# Substitutions at the Interface of a Minibinder for a Metal-Sulfur Cluster Assembly Factor

Target, a metal-sulfur cluster assembly factor from Ignavibacteriota: MLTPEQITTLLRNVIDPEIGVNIVDLGLVYGVEVSESEIKITMTLTTPGCPMHDSIITWTENIIKKYAPDGNVMINLVWEPAWSPARIVPSVREELGI

Starting design, a 72-residue minibinder: SRLARRYRRLSRRLLRDARAAGRDDLAQQVEDNMRHMERRMAGFDDEESPEFRDMMRKAIRFIRALERILAQ

Predicted complex (target, then binder):
């Protein structure tokens, strides 16, 4: 079973198509929990109602399933606490000019 | 616009490269993005507006991120 740190590294391969930055550096991943048989990702998105939501969720599920096929993946999509640009890692915010 | 032409050129090239590498997962992400972006571009009257340019710069950033993933 992969560690939470290894899973977080995998999630850097999931790119938000509205901003073009990976979901970890955007601060969208609020938590990663690994148990004996479950991998739970608590995450949010930048904009409620974005039509690309399903694509990001599916991509997240698929990359984890590819590298941890024995684990059951659960995506816990939350809207609290609300995401804001302040959650973006500082080096990326500087690159984006915000 | 220049940014829209650049996006189209880069995304089409990435799609070919992903397919040639057998990366159907990345090819699907590129195809979905191209369809999404064509719909968004069609919603703008002025391709020189700051809003249009900002949208296209972000879309190009997305394609560049996928290029890096393909190169791994």
């Amino acid at each position: 079973m992969l560690t939470p740190e290894q899973i977080t590294t995998l999630l850097r391969n999931v790119i938000d198509p509205e901003i073009g930055v990976n979901i970890v550096d955007l601060g969208l991943v609020y938590g990663v929990e690994v148990s004996e048989s479950e991998i739970k990702i608590t995450m949010t998105l930048t904009t409620p109602g974005c039509p690309m939501h399903d694509s990001i969720i599916t991509w997240t599920e698929n990359i984890i399933k590819k590298y941890a096929p024995d684990g059951n993946v659960m995506i816990n999509l939350v809207w609290e606490p609300a995401w804001s640009p302040a959650r973006i890692v500082p080096s990326v915010r500087e690159e984006l000019g915000i | 616009s220049r940014l829209a032409r650049r996006y189209r050129r880069l995304s089409r090239r990435l799609l070919r490269d992903a397919r040639a590498a057998g990366r159907d997962d990345l090819a699907q992400q590129v195809e979905d993005n191209m369809r999404h972006m064509e719909r968004r571009m069609a919603g703008f009257d002025d391709e020189e507006s700051p809003e249009f340019r900002d949208m296209m710069r972000k879309a190009i950033r997305f394609i560049r991120a996928l290029e890096r993933i393909l190169a791994q």

## The site and the starting interface

The site on the target combined a loop, I15 to G20, with a helix that presented S55, W59 and K66. N13 and M52 lay at its edges. It therefore offered greasy surface (I15, P17, W59), a negative charge (E18) and a positive one (K66).

The starting design met it with two helices. On binder helix 2, Q29 hydrogen-bonded to target S55 and lay against W59, while H36 and R40 both engaged E18, R40 through a salt bridge. On binder helix 3, F62 filled the centre, touching I15, D16, P17 and W59. Around it, K58 lay against E18, R61 hydrogen-bonded to the backbone of I19, A65 and I69 met I15, and L66 met W59. In the loop before helix 2, binder R23 sat unfavorably near K66, a like charge.

All structures here were predicted by computation, and the effects on binding were judged from those modelled interfaces, not measured.

## R40E, R61A and A65V

The first design combined R40E, R61A and A65V, and together they were predicted to hurt binding to the target badly. The starting design remained the current lead. R40 had paired with E18, R61 had held the I19 backbone, and A65 had rested on I15. The variant could not be placed reliably, so its new contacts are unknown. A likely contributor was R40E, which set a negative side chain where a positive one had faced E18.

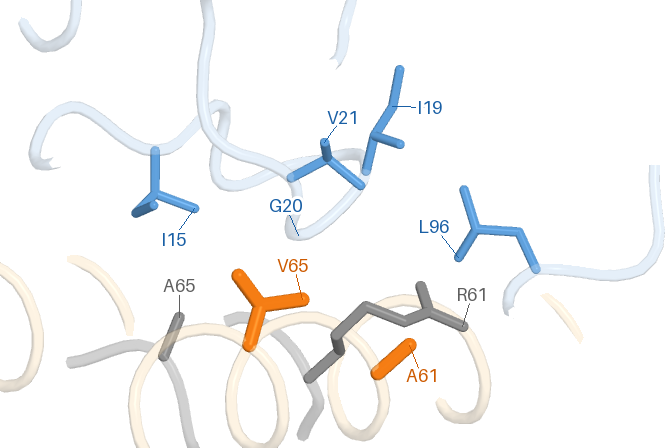
Close-up of R61A and A65V, with the old side chains gray, the new ones orange and target residues I15, I19, G20, V21 and L96 blue. Only one of the repeated predictions is pictured each time, with dashes for its possible hydrogen bonds; some don't hold up in repeat predictions, and the text doesn't count them.

## Q29N, R61M and F62M

With Q29N, R61M and F62M introduced, the predicted verdict for binding was severe impairment, and the lead was unchanged. In the lead, Q29 bonded to S55, R61 to the I19 backbone, and F62 covered I15, D16, P17 and W59. No trustworthy arrangement emerged for the variant. One plausible reason is that methionine at 61 could supply neither the charge nor the hydrogen bonding of arginine, though the three changes cannot be separated.

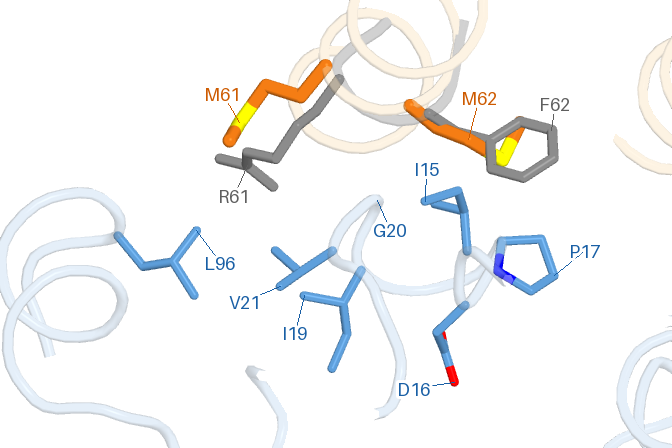
Close-up of F62M and R61M, the variant laid onto the earlier design's pose, with target residues I15, D16, P17, I19, G20, V21 and L96.

## F62Y and Q72L

Where F62Y and Q72L were made, this binder's predicted affinity slipped, and neither was kept. Y62 still touched target I15, D16 and P17 but lost W59. At the far end of the binder, Q72 had only grazed N13, and L72 made no lasting contact. L26 of the binder gained W59, without rescuing the design. Tyrosine keeps the aromatic ring but adds a polar hydroxyl, which may have suited this greasy pocket less well.

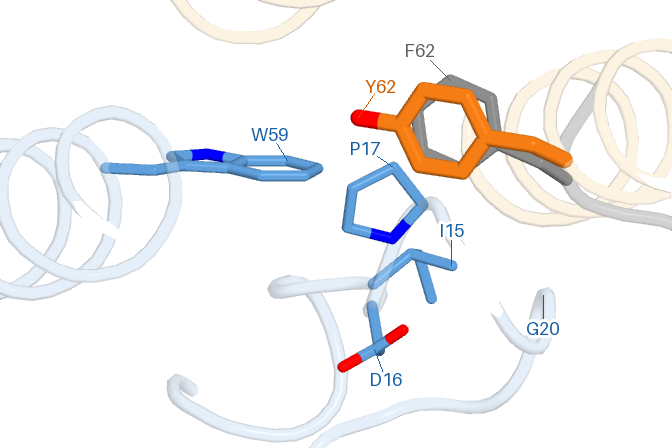
Close-up of F62Y, with target residues I15, D16, P17, G20 and W59.

## K58Y and A65K

The pair K58Y and A65K, both on binder helix 3, was modelled as a steep downgrade to binding, so the lead stood. K58 had lain against E18 and A65 against I15; the variant gave no dependable pose to replace those contacts. K58Y removed a positive charge beside acidic E18, while A65K put a long charged chain where a small nonpolar one had met isoleucine. Either could have done the harm.

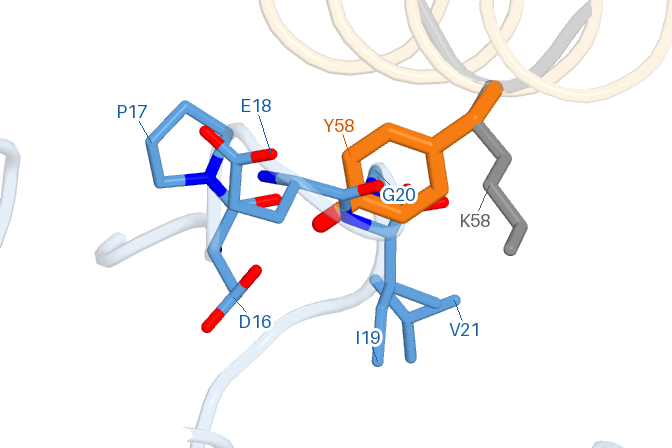
Close-up of K58Y, the variant laid onto the earlier design's pose, with target residues D16, P17, E18, I19, G20 and V21.

## H36M and I69Y

The interaction made by the H36M and I69Y variant was predicted to lose much of its strength against the current lead, which was retained. On helix 2, H36 had hydrogen-bonded to E18 and touched M52; near the end of helix 3, I69 had nestled against N13 and I15. The model did not settle on a binding arrangement. Methionine cannot replace histidine's hydrogen bond, and tyrosine is bulkier and more polar than isoleucine, so both changes are suspects.

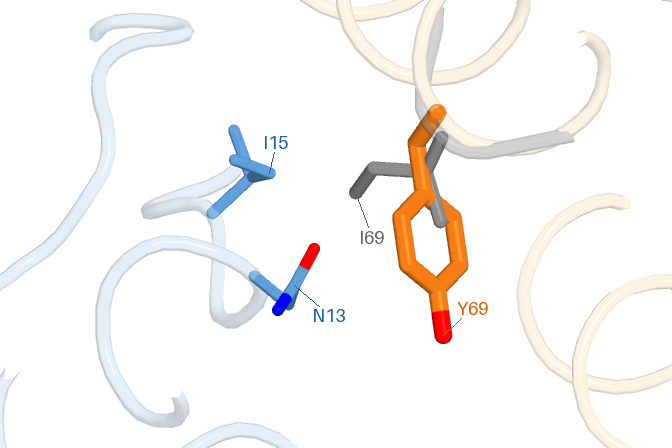
Close-up of I69Y, the variant laid onto the earlier design's pose, with target residues N13 and I15.

## F62R and A65L

For the F62R and A65L variant, the predicted binding affinity declined sharply, and the lead carried on unaltered. F62 had been the broadest nonpolar contact, spanning I15, D16, P17 and W59, with A65 beside it on I15. The variant's own contacts could not be resolved. Arginine at 62 probably fared poorly because it brought charge into a mostly greasy patch; whether the larger leucine at 65 added to the damage cannot be told.

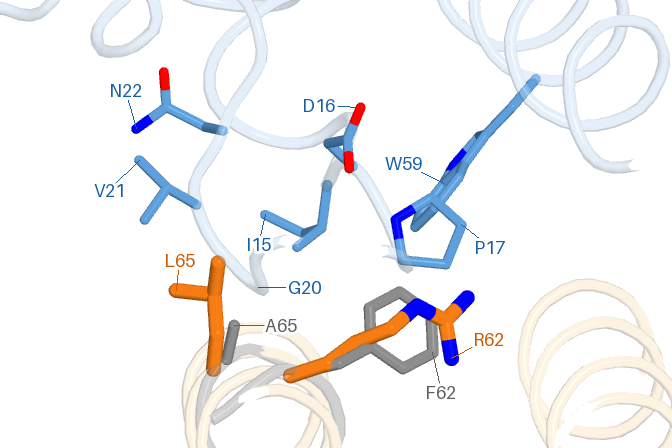
Close-up of F62R and A65L, the variant laid onto the earlier design's pose, with target residues I15, D16, P17, G20, V21, N22 and W59.

## N33D, R40H and K58V

Next came N33D, R40H and K58V, a set predicted to hurt binding to the target greatly; none was carried forward. N33, on helix 2, had made only slight contact with P17, whereas R40 and K58 had both attended to E18. No reliable pose was found. All three substitutions made the binder less positive or more negative near an acidic residue, which offers a reasonable, if unproven, explanation.

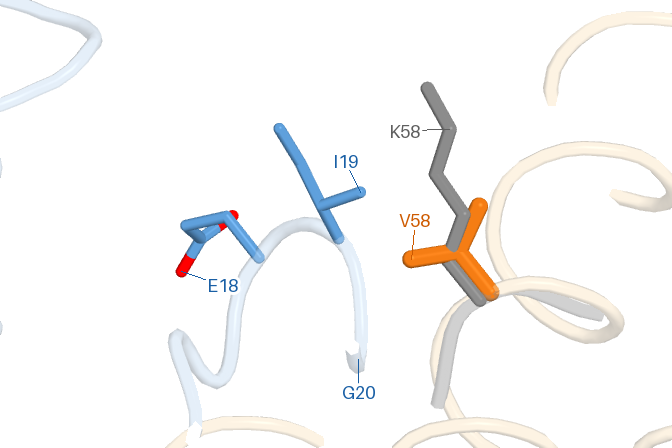
Close-up of K58V, the variant laid onto the earlier design's pose, with target residues E18, I19 and G20.

## A27M and N33K

With A27M and N33K introduced, the predicted verdict for binding was improvement, and both entered the current lead. K33 hydrogen-bonded to the backbone of P17 and lay against that residue, which N33 had hardly reached. Position 27 had no steady target contact before or after. F62 gained G20, while K58 drew back from E18. The longer, positive side chain at 33 may have helped, but the contribution of A27M was not isolated.

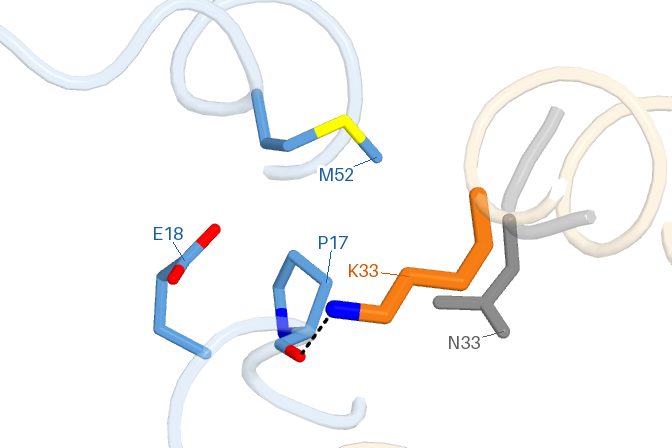
Close-up of N33K, with target residues P17, E18 and M52.

## D32A and F62L

Where D32A and F62L were made, this binder's predicted affinity slipped a long way, and the lead kept D32 and F62. D32, on helix 2, had only skimmed M52 and S55. F62 touched I15, D16, P17 and G20. The new pose was too uncertain to read. Leucine is greasy but lacks an aromatic ring, so the loss of that flat surface may have mattered at 62.

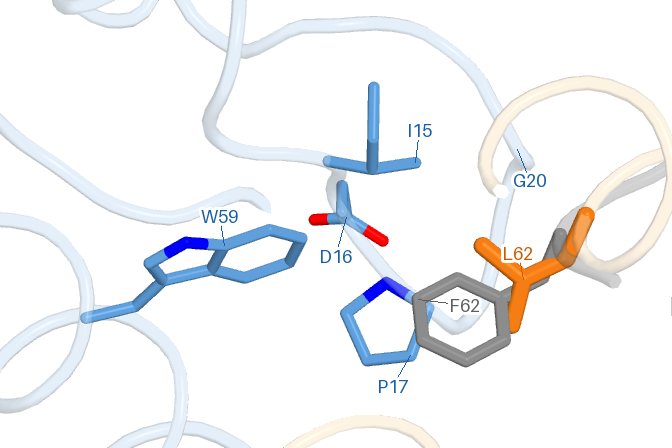
Close-up of F62L, with target residues I15, D16, P17, G20 and W59.

## F62M and L66N

The combination F62M and L66N was modelled as a marked downgrade to binding, and it was dropped. L66, one helical turn beyond F62, had been resting on I15 and W59. Again the variant had no dependable pose. Asparagine put a polar group against two nonpolar target residues, while methionine gave up the ring at 62; the result does not divide the blame.

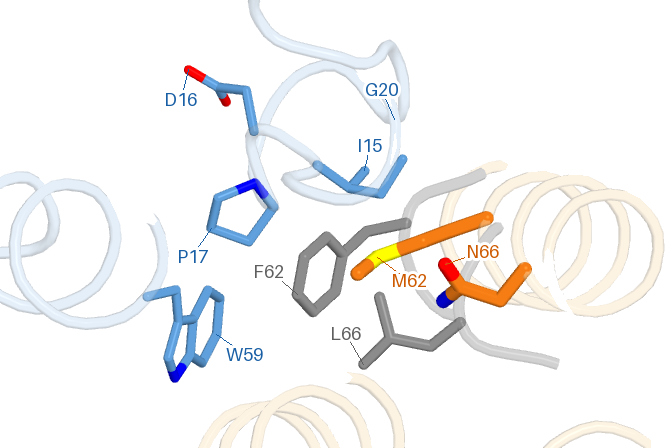
Close-up of F62M and L66N, with target residues I15, D16, P17, G20 and W59.

## Q29D and K33S

The interaction made by the Q29D and K33S variant was predicted to lose most of its strength against the current lead, which did not change. Q29 had bonded to S55 and covered W59, and K33 had bonded to the P17 backbone. What replaced these contacts could not be modelled with any certainty. Both new side chains are shorter, and so perhaps less able to reach across to the target.

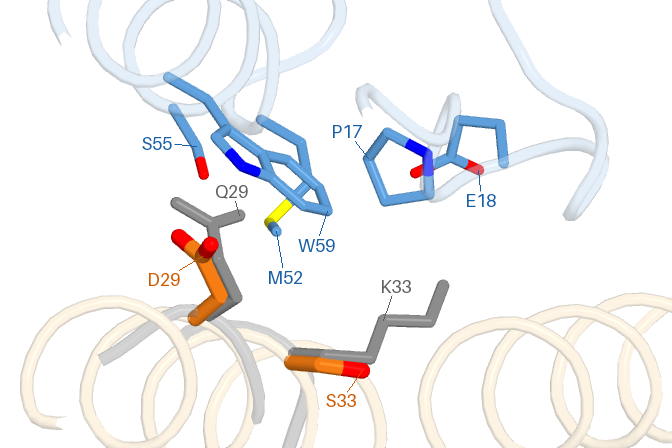
Close-up of K33S and Q29D, the variant laid onto the earlier design's pose, with target residues P17, E18, M52, S55 and W59.

## Q29K and K58R

For the Q29K and K58R variant, the predicted binding affinity improved greatly, and both substitutions joined the lead. R58 hydrogen-bonded to the backbone of E18, where K58 had only brushed the loop. K29 kept W59 but gave up the bond to S55. Other contacts thinned: K33 left P17, H36 left M52 and F62 left D16. Arginine's positive charge and several hydrogen-bonding groups suit this acidic spot, although K58R was not tested alone.

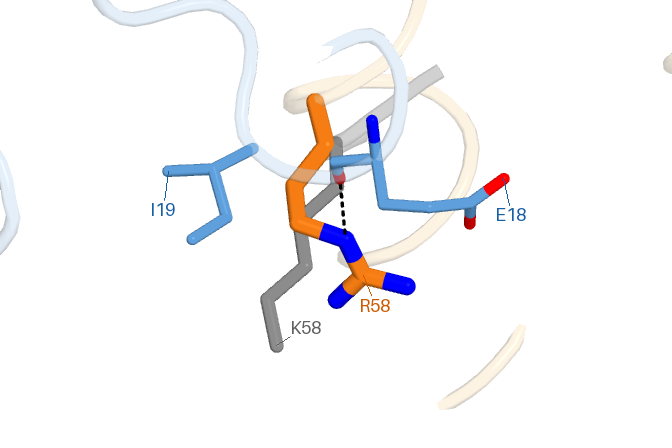
Close-up of K58R, with target residues E18 and I19.

## G22D, K29Q and I69V

The next design carried G22D, K29Q and I69V, and it was predicted to hurt binding to the target; the lead kept G22, K29 and I69. The contacts do not clearly explain this. Q29 still lay on W59, V69 still met N13 and I15, and D22 touched nothing steadily. H36 regained M52, F62 regained D16 and L66 gained I15, but F62 lost W59. Valine's smaller size may have weakened the fit at 69.

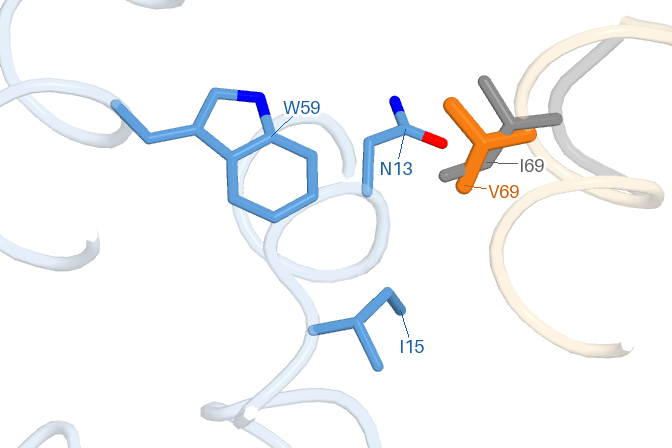
Close-up of I69V, with target residues N13, I15 and W59.

## K29Q, K33L and E67K

With K29Q, K33L and E67K introduced, the predicted verdict for binding was improvement, and all three were carried forward. The binder shifted on the target. Q29 hydrogen-bonded to the backbones of N13 and I15 while keeping W59, and L33 merely grazed P17 and M52. K67 had no steady contact. R23 now bonded to N13, D24 formed a salt bridge with K66, and D25 met I63. In exchange, H36 and R40 released E18. The new acid-to-lysine pairing near K66 may explain the gain, but no single substitution can be credited.

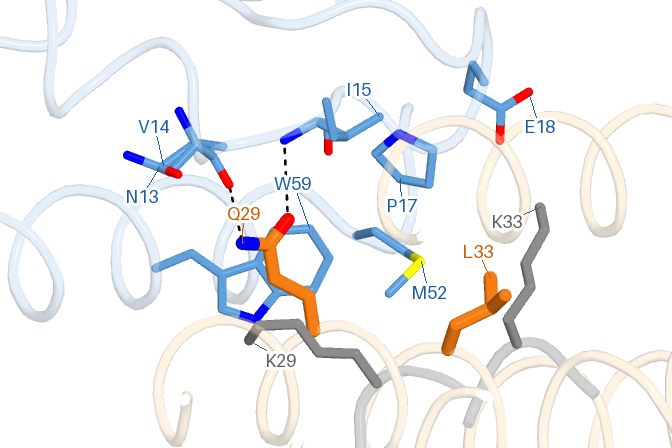
Close-up of K29Q and K33L, with target residues N13, V14, I15, P17, E18, M52 and W59.

## D25F and I69M

Where D25F and I69M were made, this binder's predicted affinity slipped severely, leaving the lead intact. At the start of helix 2, D25 had paired with K66 and touched I63; I69 had held N13 and I15. The variant could not be positioned reliably. Phenylalanine cannot offer a negative charge to lysine, a probable part of the loss, though I69M may have contributed.

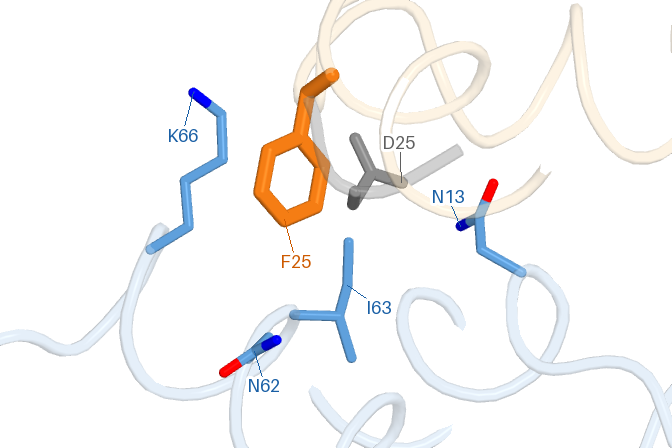
Close-up of D25F, with target residues N13, N62, I63 and K66.

## L33Y and A65N

The pair L33Y and A65N was modelled as a downgrade to binding, and the lead again stood. Individual contacts looked fuller: Y33 lay on P17, N65 hydrogen-bonded to the G20 backbone, R61 reached L96 and F62 reached G20. However, A65 had rested on I15, and R58 lost its salt bridge with E18. Losing that charge pairing may have outweighed the additions.

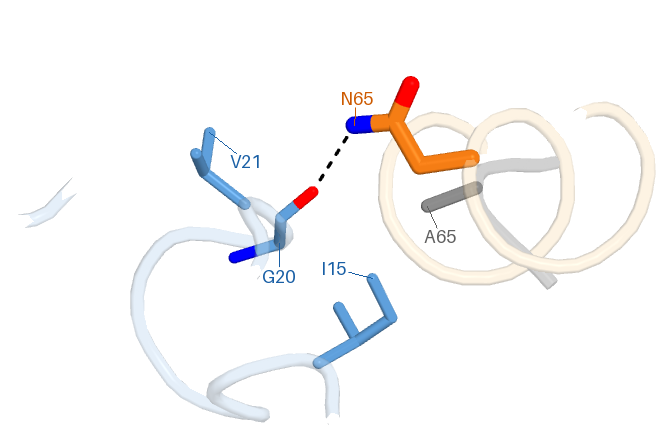
Close-up of A65N, with target residues I15, G20 and V21.

## The resulting design

The overall best was the design that had gained K29Q, K33L and E67K. Relative to the start it carried A27M, N33L, K58R and E67K, with Q29 restored, and its predicted binding was far better.

Final design: SRLARRYRRLSRRLLRDARAAGRDDLMQQVEDLMRHMERRMAGFDDEESPEFRDMMRRAIRFIRALKRILAQ

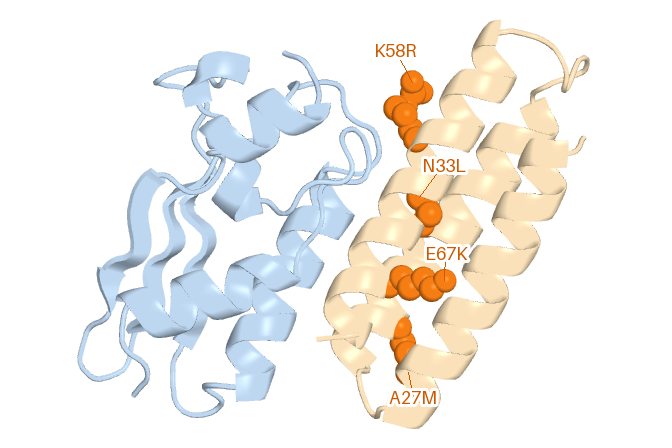
The whole final complex, with the target pale blue, the binder pale orange and the side chains that differ from the start shown as orange spheres.

## What this target wants from a binder

The predictions favor a nonpolar aromatic side chain at binder position 62, against target I15, D16, P17 and W59. Every design that replaced F62 fared worse, and tyrosine cost less than leucine, methionine or arginine, although each had partners. Nearby, they favor small, nonpolar alanine at 65, leucine at 66 and isoleucine at 69, all facing I15.

Beside E18, a positive charge is favored at 58: arginine appeared in the large gain, tyrosine and valine in large losses. R61 is also best kept, since alanine and methionine both accompanied steep declines. R40 is less certain, because its salt bridge later disappeared from an improved design.

Near K66, acids at 24 and 25 are expected to help. Position 29 should reach W59; glutamine and lysine both served, whereas the shorter asparagine and aspartate appeared in poor designs. Position 33 accepted lysine and then leucine, so no single chemistry is established there.

The predictions advise against charge or added polarity in the greasy centre, and against negative charge facing E18. Most substitutions were tested in company, so these preferences remain inferences.